This binder covers a mostly helical patch on a histidine kinase from Bacteroidota, where greasy side chains sit among positively charged ones and a proline from a nearby loop adds to the edge. Histidine kinases are signalling proteins, common in bacteria, that pass on information by transferring phosphate.

Target, histidine kinase (possibly one domain of it): MMREGLNSVPEGFKILLAEDNPINQRIAVLSLKRLGASCDIAGNGNEALIKYIENRYNLIFMDMQMPVLDGVGAAIEIREFEKNNRIEKPVWIVAVTANSFSNDREECFEAGMNDFINKPFSEFDLKRVIEKCLHSNS
Starting binder, a minibinder of 78 residues: QSPLEAAEERAADAMDMKAQLTILKIESVIREKGASKANIERFRKIKAELIADGGKADYATYKRIYDLLMEVLRAVQQ

The two are predicted to dock like this:
Amino acid sequence: MMREGLNSVPEGFKILLAEDNPINQRIAVLSLKRLGASCDIAGNGNEALIKYIENRYNLIFMDMQMPVLDGVGAAIEIREFEKNNRIEKPVWIVAVTANSFSNDREECFEAGMNDFINKPFSEFDLKRVIEKCLHSNS
Amino acid sequence: QSPLEAAEERAADAMDMKAQLTILKIESVIREKGASKANIERFRKIKAELIADGGKADYATYKRIYDLLMEVLRAVQQ
Repeated sequence: MMREGLNSVPEGFKILLAEDNPINQRIAVLSLKRLGASCDIAGNGNEALIKYIENRYNLIFMDMQMPVLDGVGAAIEIREFEKNNRIEKPVWIVAVTANSFSNDREECFEAGMNDFINKPFSEFDLKRVIEKCLHSNS
Repeated sequence: QSPLEAAEERAADAMDMKAQLTILKIESVIREKGASKANIERFRKIKAELIADGGKADYATYKRIYDLLMEVLRAVQQ
């Protein structure tokens, strides 16, 4: 077999990374590349919302470490857009955090996020959440 | 692309990843302990060089950057 990385990512599966730190952006890009995937990049929560409206993604990695709670706010805005526009397949939103913050897990869920991972991204963690997203859409 | 070119790309990507992760480690150490003005400035220049490359350098370039970052990491950890 000549395929590399994540073998089951369907053609047309679109990923958005909302991250303002170029180091974290590059780590994610390199990790996704090892899985045979790529992503678009948004440098903040507002850009993430705009890109989602324009391009429609299957999965968003939403950094929680962007100034204050922009990740939570962006998730809320995305969910409102989806509701108001009757989007049939809501985007899968994965919270990305620097720390274990199980205390904040319910807040992320209440904002409409579906999962979380720690940074820096590991190939294993990315594969896990991508596969979970793919299974939830079937 | 050839098998050799693919292997070279994977090696460069791996070294790029090591450099990026080392930057995060240095930032963590500086946040916890601080660092001299000289070490902060040297770190800033090396970081800027890696970022400006945009992921297009070869293995030798990433290895040189990684080695420089490791020198900074050792200096800030003492």

The structures and outcomes below all come from a computer model; they are plausible, but no experiment has checked them.

On the target, the greasy part of the patch is Pro22, Ile23, Ile27 and Leu30, with Pro120 on the loop. The positive charges are Arg26, Lys33 and Arg34, and Asn24 and Ser31 complete the surface. The starting binder meets it mainly with helix 1, helped by helix 2. Each mutant below is compared with the baseline, meaning the best design so far, and its substitutions are carried forward only if it is predicted to do better.

Gly55 lies in a binder loop near the target's Arg26. What happens to predicted binding in the mutant G55A, which adds a single methyl group?

Prediction: The modelled interaction gets weaker. Gly55 makes only slight contact with Arg26, and Ala55 makes no lasting contact at all. Other binder residues lose ground too: Gln20 and Ile51 no longer touch the target's Ile23, and Leu21 no longer touches Ile27. One possible reason is that alanine is less flexible than glycine, so the loop may settle differently.

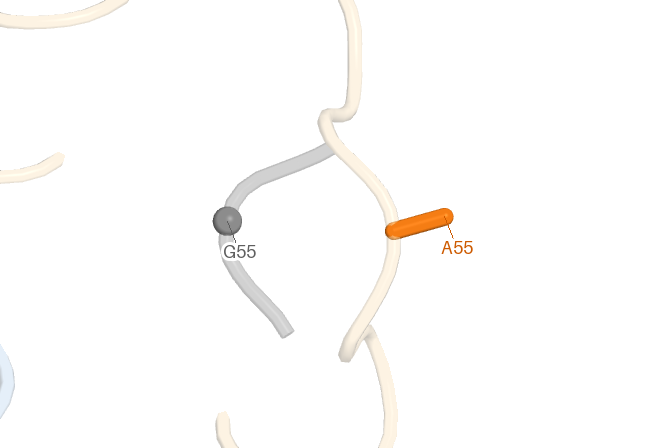
Close-up of G55A, with the old side chain in gray and the new one in orange; target residues are blue in these views, but none is close enough to be drawn here. Throughout, dashed lines are the polar contacts of just the one model drawn; the description keeps to bonds found in a majority of the models.

Met17 sits in the middle of binder helix 1, facing the target. How does the mutant M17P compare with the baseline?

Prediction: It is expected to reduce affinity severely. In the baseline, Met17 rests against the target's Ile27, Leu30 and Ser31. For Pro17 the model offers no placement it trusts, so no new contacts can be described. Proline is a poor fit inside a helix, and a disturbed helix 1 probably explains the loss.

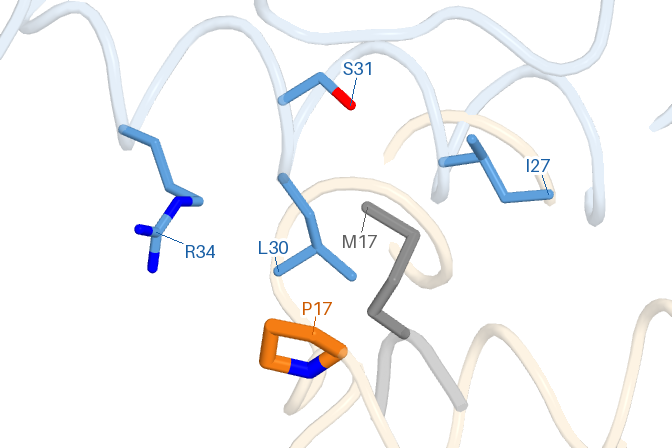
Close-up of M17P, laid onto the earlier design's pose, with target residues Ile27, Leu30, Ser31 and Arg34.

One position earlier on helix 1 is Asp16. What does D16L do, trading a negative charge for a greasy side chain of similar size?

Prediction: Predicted binding is greatly reduced. Asp16 forms a salt bridge with the target's Arg26 and also lies against Leu30. Leu16 might seem suited to Leu30, but it cannot pair with Arg26, and the mutant has no reliable modelled pose. The lost charge is the likely cause.

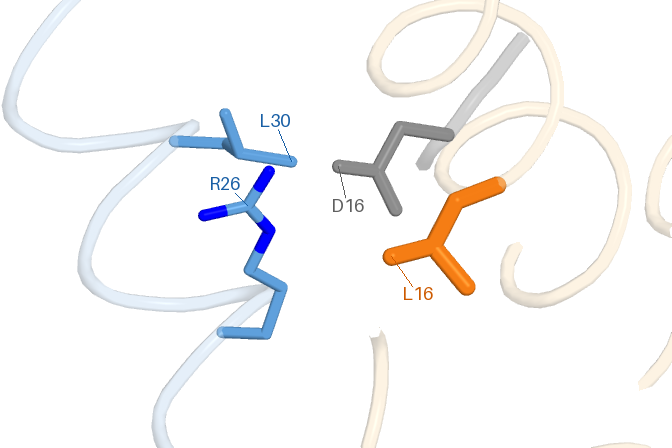
Close-up of D16L, with target residues Arg26 and Leu30.

Ile51 is on binder helix 2, at the edge of the interface. Does the mutant I51V, one carbon shorter, score above or below the baseline?

Prediction: It scores below. Ile51 touches both Pro22 and Ile23 of the target, while Val51 keeps Pro22 and loses Ile23. Both side chains are greasy, so the difference is probably one of reach: valine is slightly too small to cover both neighbors.

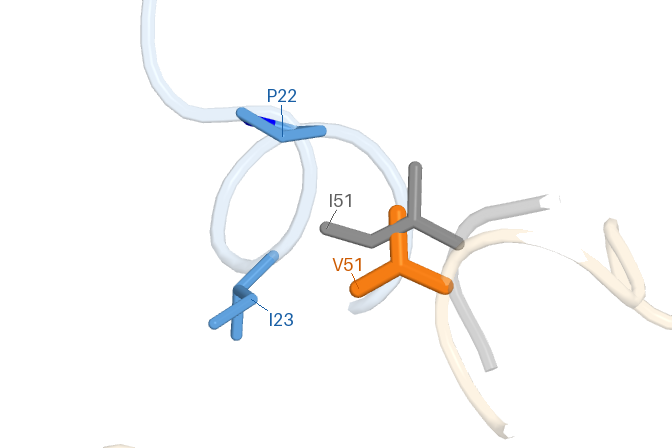
Close-up of I51V, with target residues Pro22 and Ile23.

Leu68 is on binder helix 3, away from the target. What is the effect of L68I, which only changes where the side chain branches?

Prediction: This substitution is expected to enhance affinity by a large margin, and the baseline now carries Ile68. Neither Leu68 nor Ile68 has a lasting contact with the target, so the contacts do not explain the gain. An effect on packing within the binder is possible, but nothing here demonstrates it.

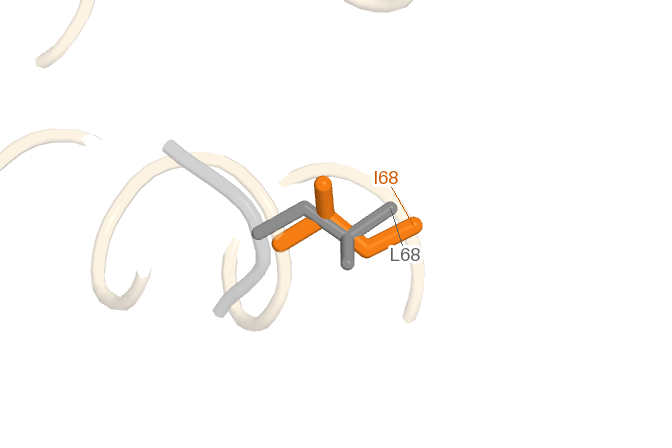
Close-up of L68I, with no target residue close enough to be drawn.

Asp13 is on helix 1, one turn before Met17. How does the mutant D13A fare, with the side chain cut back to a methyl group?

Prediction: Far below the baseline. Asp13 forms a salt bridge with the target's Lys33 and lies against Leu30. Ala13 has no charge to offer Lys33, which is the likely problem, and the mutant's pose is too uncertain to show what replaces those contacts.

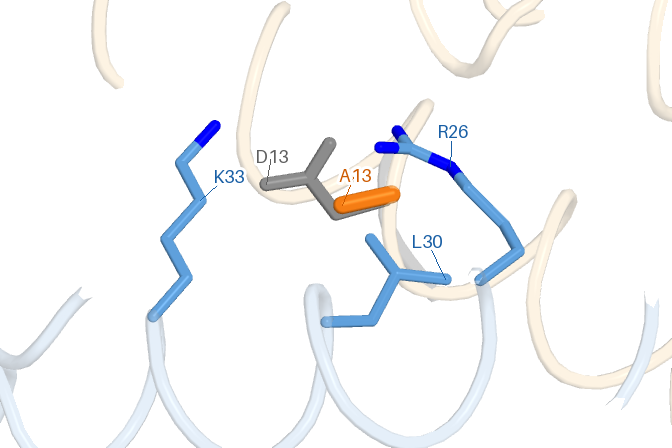
Close-up of D13A, laid onto the earlier design's pose, with target residues Arg26, Leu30 and Lys33.

Next, four positions change at once: R10W + Q20F + L24N on helix 1 and K47Y on helix 2. What does this mutant do to predicted binding?

Prediction: The modelled interaction gets much weaker, with no dependable pose. In the baseline, Arg10 sits near the target's Arg34, a like charge; Gln20 covers Ile23, Arg26 and Ile27; Leu24 fills in against Ile23, Ile27 and Pro120; and Lys47 grazes Ile23. Polar Asn24 looks poorly matched to those greasy neighbors, but four substitutions made together cannot be judged separately.

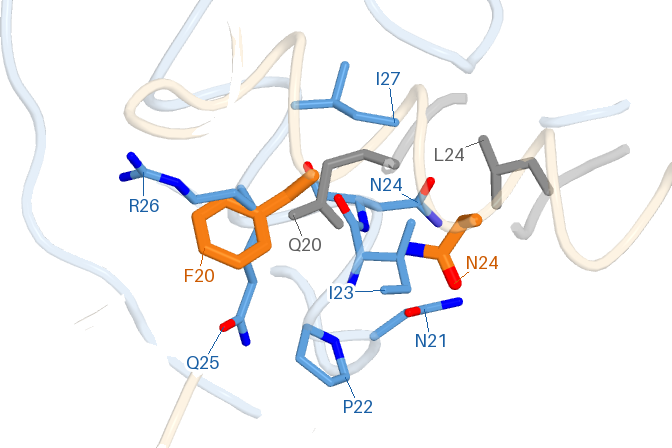
Close-up of L24N and Q20F, laid onto the earlier design's pose, with target residues Asn21, Pro22, Ile23, Asn24, Gln25, Arg26 and Ile27.

Gln20 can also be changed alone. Where does the mutant Q20Y, with an aromatic ring ending in a hydroxyl, stand against the baseline?

Prediction: Predicted binding is essentially unchanged, so Gln20 stays. Tyr20 touches the same three target residues as Gln20 did: Ile23, Arg26 and Ile27. The binder's Asp13 also gains some packing against Lys33. The preserved contacts are consistent with the level result, and they suggest that this position accepts a larger side chain.

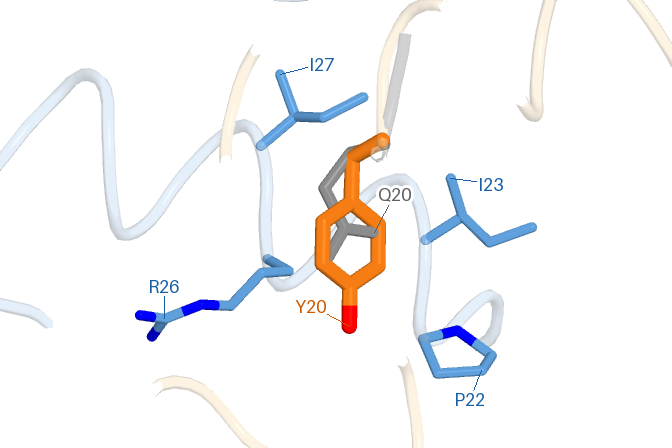
Close-up of Q20Y, with target residues Pro22, Ile23, Arg26 and Ile27.

Glu9 lies near the start of helix 1. What follows from E9W, which puts a large, uncharged aromatic in place of an acid?

Prediction: Affinity is expected to fall sharply. Glu9 has one recorded partner on the target, Lys33, held by a salt bridge. Trp9 cannot form that charge pair, which probably accounts for the drop, although the model does not settle on a pose for the mutant.

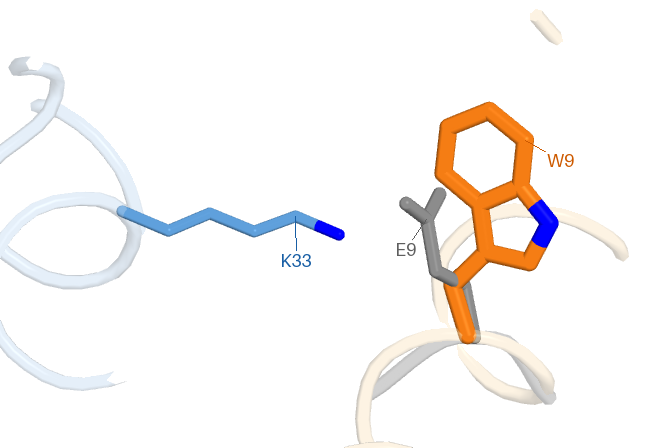
Close-up of E9W, laid onto the earlier design's pose, with target residue Lys33.

Four helix 1 substitutions now come together: E9D + R10K + L21A + L24E. Does the mutant gain or lose?

Prediction: It loses heavily, and its pose cannot be trusted. E9D and R10K keep their charges. The other two alter greasy contacts: Leu21 lies against the target's Ile27 and Pro120, and Leu24 against Ile23, Ile27 and Pro120. A charged Glu24 among such residues is a plausible culprit, but the set does not isolate it from L21A or the rest.

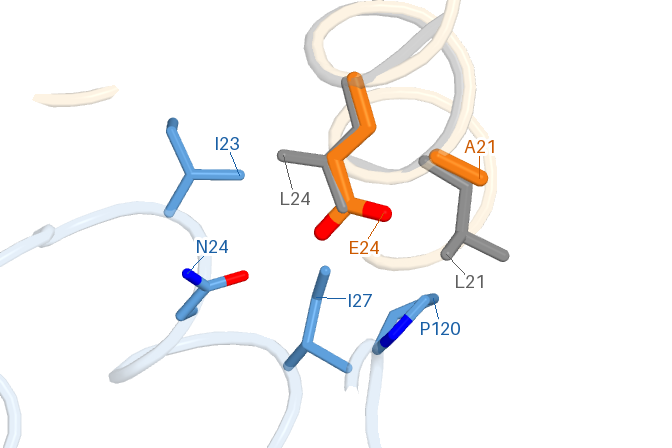
Close-up of L24E and L21A, laid onto the earlier design's pose, with target residues Ile23, Asn24, Ile27 and Pro120.

Back at position 13, the mutant D13N keeps almost the same size and shape but removes the charge. How does it score?

Prediction: Far below the baseline. Asp13 holds Lys33 through a salt bridge and touches Leu30, whereas Asn13 has no confidently modelled contacts. Since the two side chains are so alike in size, the missing negative charge is the most likely reason.

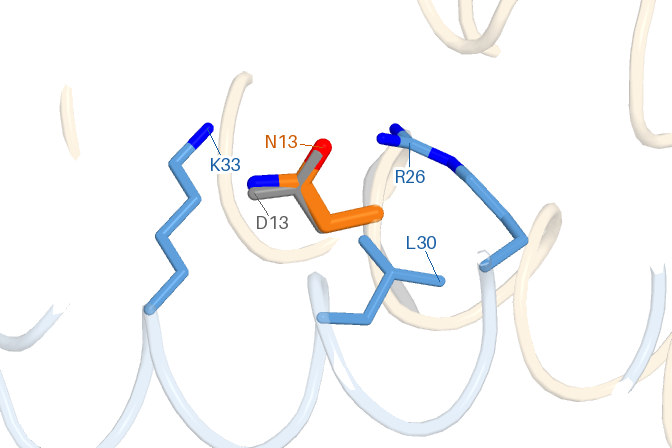
Close-up of D13N, laid onto the earlier design's pose, with target residues Arg26, Leu30 and Lys33.

Another helix 1 set is A6S + E9K + R10Y + L24F. What is its effect?

Prediction: Predicted binding is strongly reduced. Ala6 has no lasting contact to lose, and Arg10 only sits near the like-charged Arg34. Glu9, however, gives up its salt bridge, and Lys9 would bring a positive charge towards the target's Lys33. That repulsion may contribute, but so may the bulkier Phe24, and without a reliable pose the shares stay unknown.

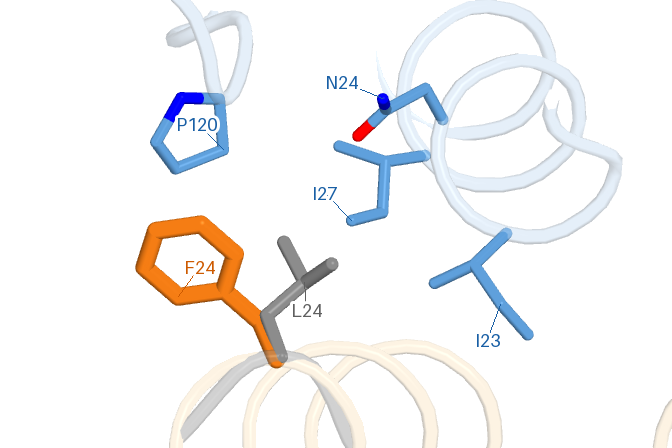
Close-up of L24F, laid onto the earlier design's pose, with target residues Ile23, Asn24, Ile27 and Pro120.

What if position 13 receives a large aromatic side chain, as in the mutant D13F?

Prediction: The modelled interaction gets far weaker. Asp13's salt bridge with Lys33 cannot form with Phe13, and no trustworthy pose shows the ring finding a substitute. The loss of charge again offers the simplest explanation, as it does for Ala13 and Asn13.

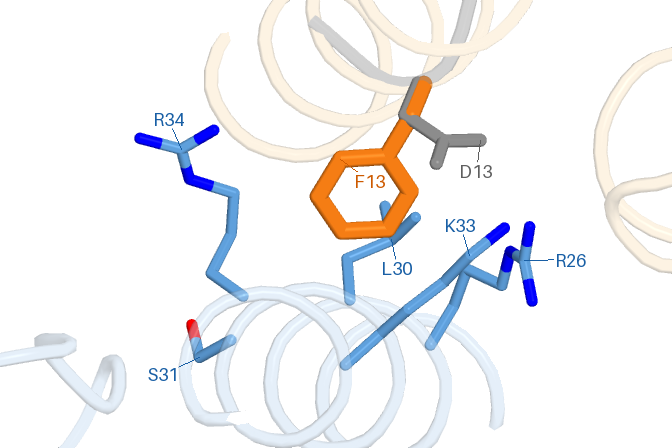
Close-up of D13F, laid onto the earlier design's pose, with target residues Arg26, Leu30, Ser31, Lys33 and Arg34.

Leu24 has so far changed only in company. What does L24T do by itself?

Prediction: It is expected to reduce affinity by a large margin. Leu24 sits among the target's Ile23, Ile27 and Pro120, all greasy. Thr24 is smaller and more polar, so it probably covers them less well, though its own contacts cannot be read from an unreliable pose. Here the loss belongs to position 24 alone.

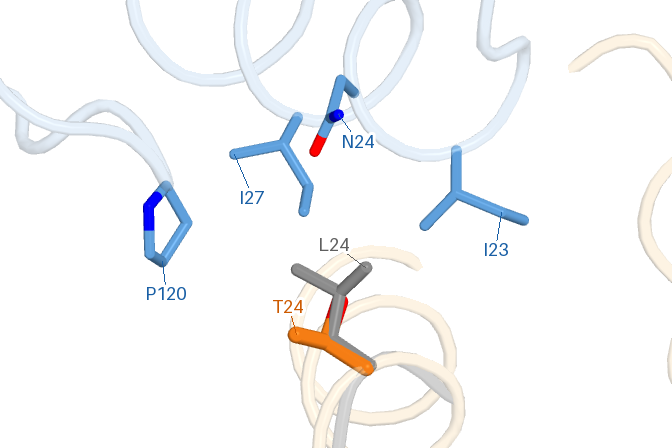
Close-up of L24T, laid onto the earlier design's pose, with target residues Ile23, Asn24, Ile27 and Pro120.

At position 16, the mutant D16E keeps the negative charge and lengthens the side chain by one carbon. Which way does predicted binding move?

Prediction: It is improved, and Glu16 joins the baseline. Like Asp16, Glu16 forms a salt bridge with the target's Arg26 and lies against Leu30. In addition, the binder's Asp13 now packs against Lys33 as well as pairing with it. The longer acid may simply suit this spot better, but the direct contacts at position 16 are the same in kind.

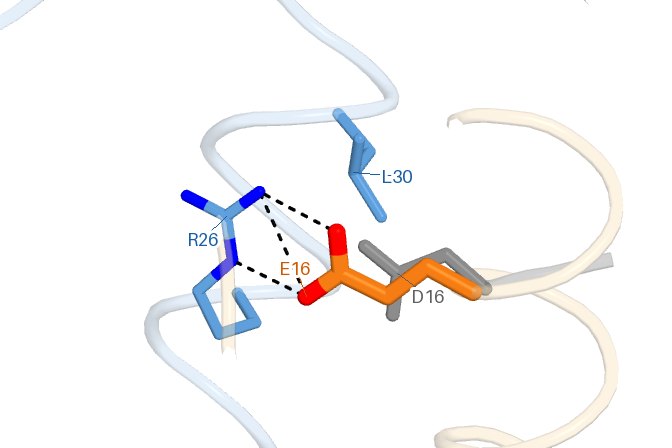
Close-up of D16E, with target residues Arg26 and Leu30.

The next mutant combines D13L + Q20E + L24Q on helix 1 with G54V in the loop. How does it compare?

Prediction: It scores far below the baseline. Asp13 loses its charge pairing with Lys33, Leu24 gives way to a polar side chain beside Ile23, Ile27 and Pro120, Gln20 becomes charged, and Gly54, which only brushes Arg26, becomes bulkier. The first two fit losses already seen, but the combination assigns no blame, and the pose is not dependable.

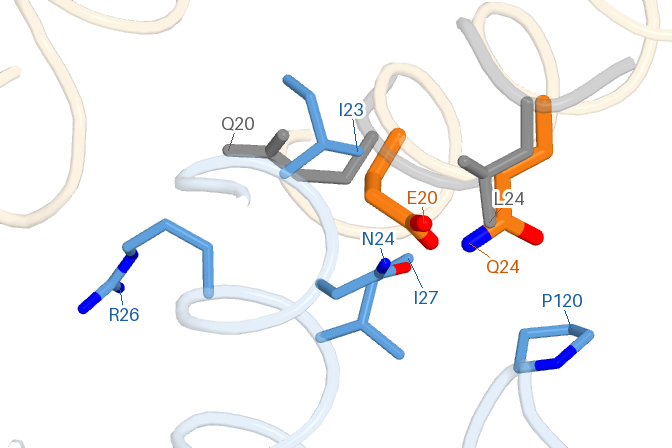
Close-up of Q20E and L24Q, laid onto the earlier design's pose, with target residues Ile23, Asn24, Arg26, Ile27 and Pro120.

With glutamate now at position 16, what does E16W do?

Prediction: Predicted binding drops steeply. Glu16 pairs with the target's Arg26 and touches Leu30. Trp16 is large and greasy but carries no negative charge, so the likely reason is the same as for Leu16: nothing answers Arg26. The mutant's own contacts remain unresolved.

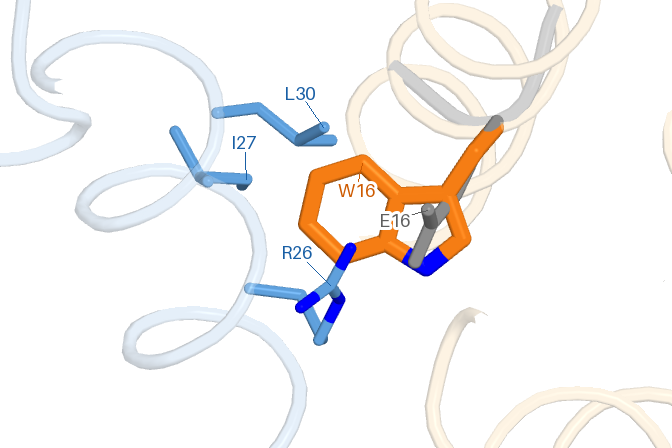
Close-up of E16W, laid onto the earlier design's pose, with target residues Arg26, Ile27 and Leu30.

Four more substitutions arrive together: L4E + R10K + Q20L on helix 1 and R44E on helix 2. What is the result?

Prediction: The mutant is expected to enhance affinity, and all four substitutions enter the baseline. Only position 20 has lasting contacts with the target, and Leu20 touches Ile23, Arg26 and Ile27 just as Gln20 did. Elsewhere, the binder's Lys47 gains contact with Ile23 while Leu21 loses Ile27. Greasy Leu20 suits the two isoleucines, but the gain cannot be credited to it, since the other three changes came along.

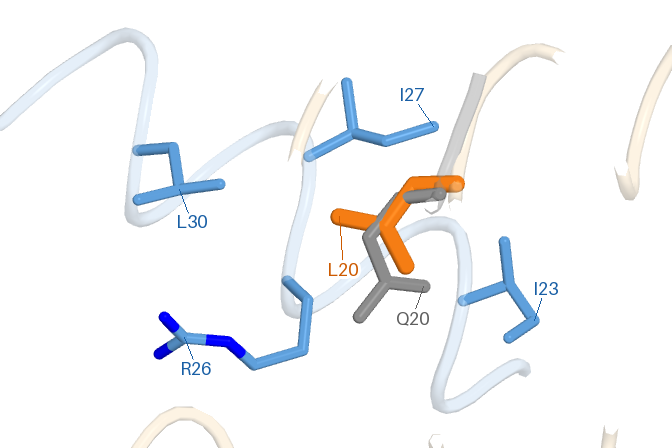
Close-up of Q20L, with target residues Ile23, Arg26, Ile27 and Leu30.

The substitution D13F is now made in this newer baseline. Does the changed background alter its effect?

Prediction: The mutant still scores below the baseline, though by a smaller margin than D13F did before. This time the pose is clear enough to read. Asp13 packs against Leu30 and Lys33 and forms a salt bridge with Lys33; Phe13 packs against Leu30 and Arg34 instead. The backbone of the binder's Leu50 also gains a hydrogen bond to Arg26. These new contacts apparently do not make up for the lost charge pair.

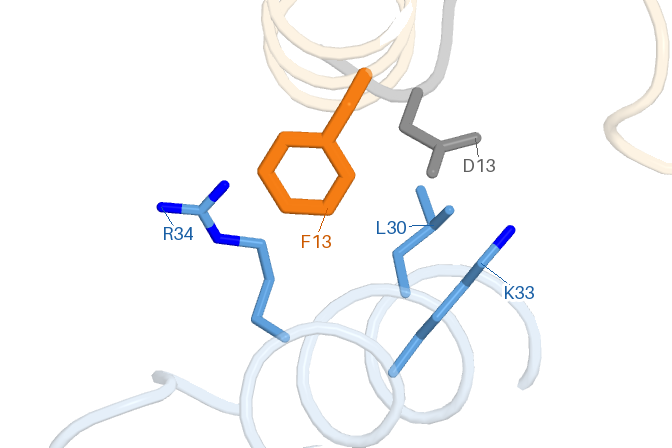
Close-up of D13F in the newer baseline, with target residues Leu30, Lys33 and Arg34.

The best design overall is therefore the baseline that D13F fails to improve. It differs from the starting binder by L4E + R10K + D16E + Q20L + R44E + L68I, and its predicted binding is far better than the start's.

Final binder: QSPEEAAEEKAADAMEMKALLTILKIESVIREKGASKANIERFEKIKAELIADGGKADYATYKRIYDILMEVLRAVQQ

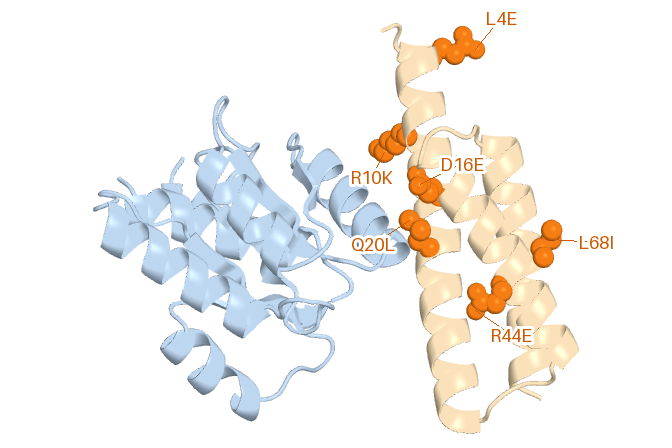
The whole final complex, with the target in pale blue, the binder in pale orange, and the side chains that differ from the start as orange spheres.

What does this target want from a binder? The predictions favor a helix that sets acids against the positive charges and greasy side chains against the isoleucines and prolines. At position 13 they favor aspartate, facing Lys33: alanine, asparagine and phenylalanine each do worse alone. At position 16 they favor an acid for Arg26, glutamate above aspartate, and they disfavor leucine and tryptophan. Glu9 also pairs with Lys33, and tryptophan there is costly; aspartate and lysine were tried only within losing sets.

Position 24 appears to need a greasy side chain against Ile23, Ile27 and Pro120. Threonine fails alone, and the sets containing asparagine, glutamate, glutamine or phenylalanine fail too, though their losses are shared. Position 20 is more forgiving: glutamine and tyrosine score alike, and leucine belongs to an improved set. Position 51 favors isoleucine over the shorter valine, against Pro22 and Ile23.

The predictions also advise against proline at position 17, within the helix, and against alanine in place of Gly55. Finally, the large gain from L68I is a reminder that a position without target contacts can still matter, even when the reason stays hidden.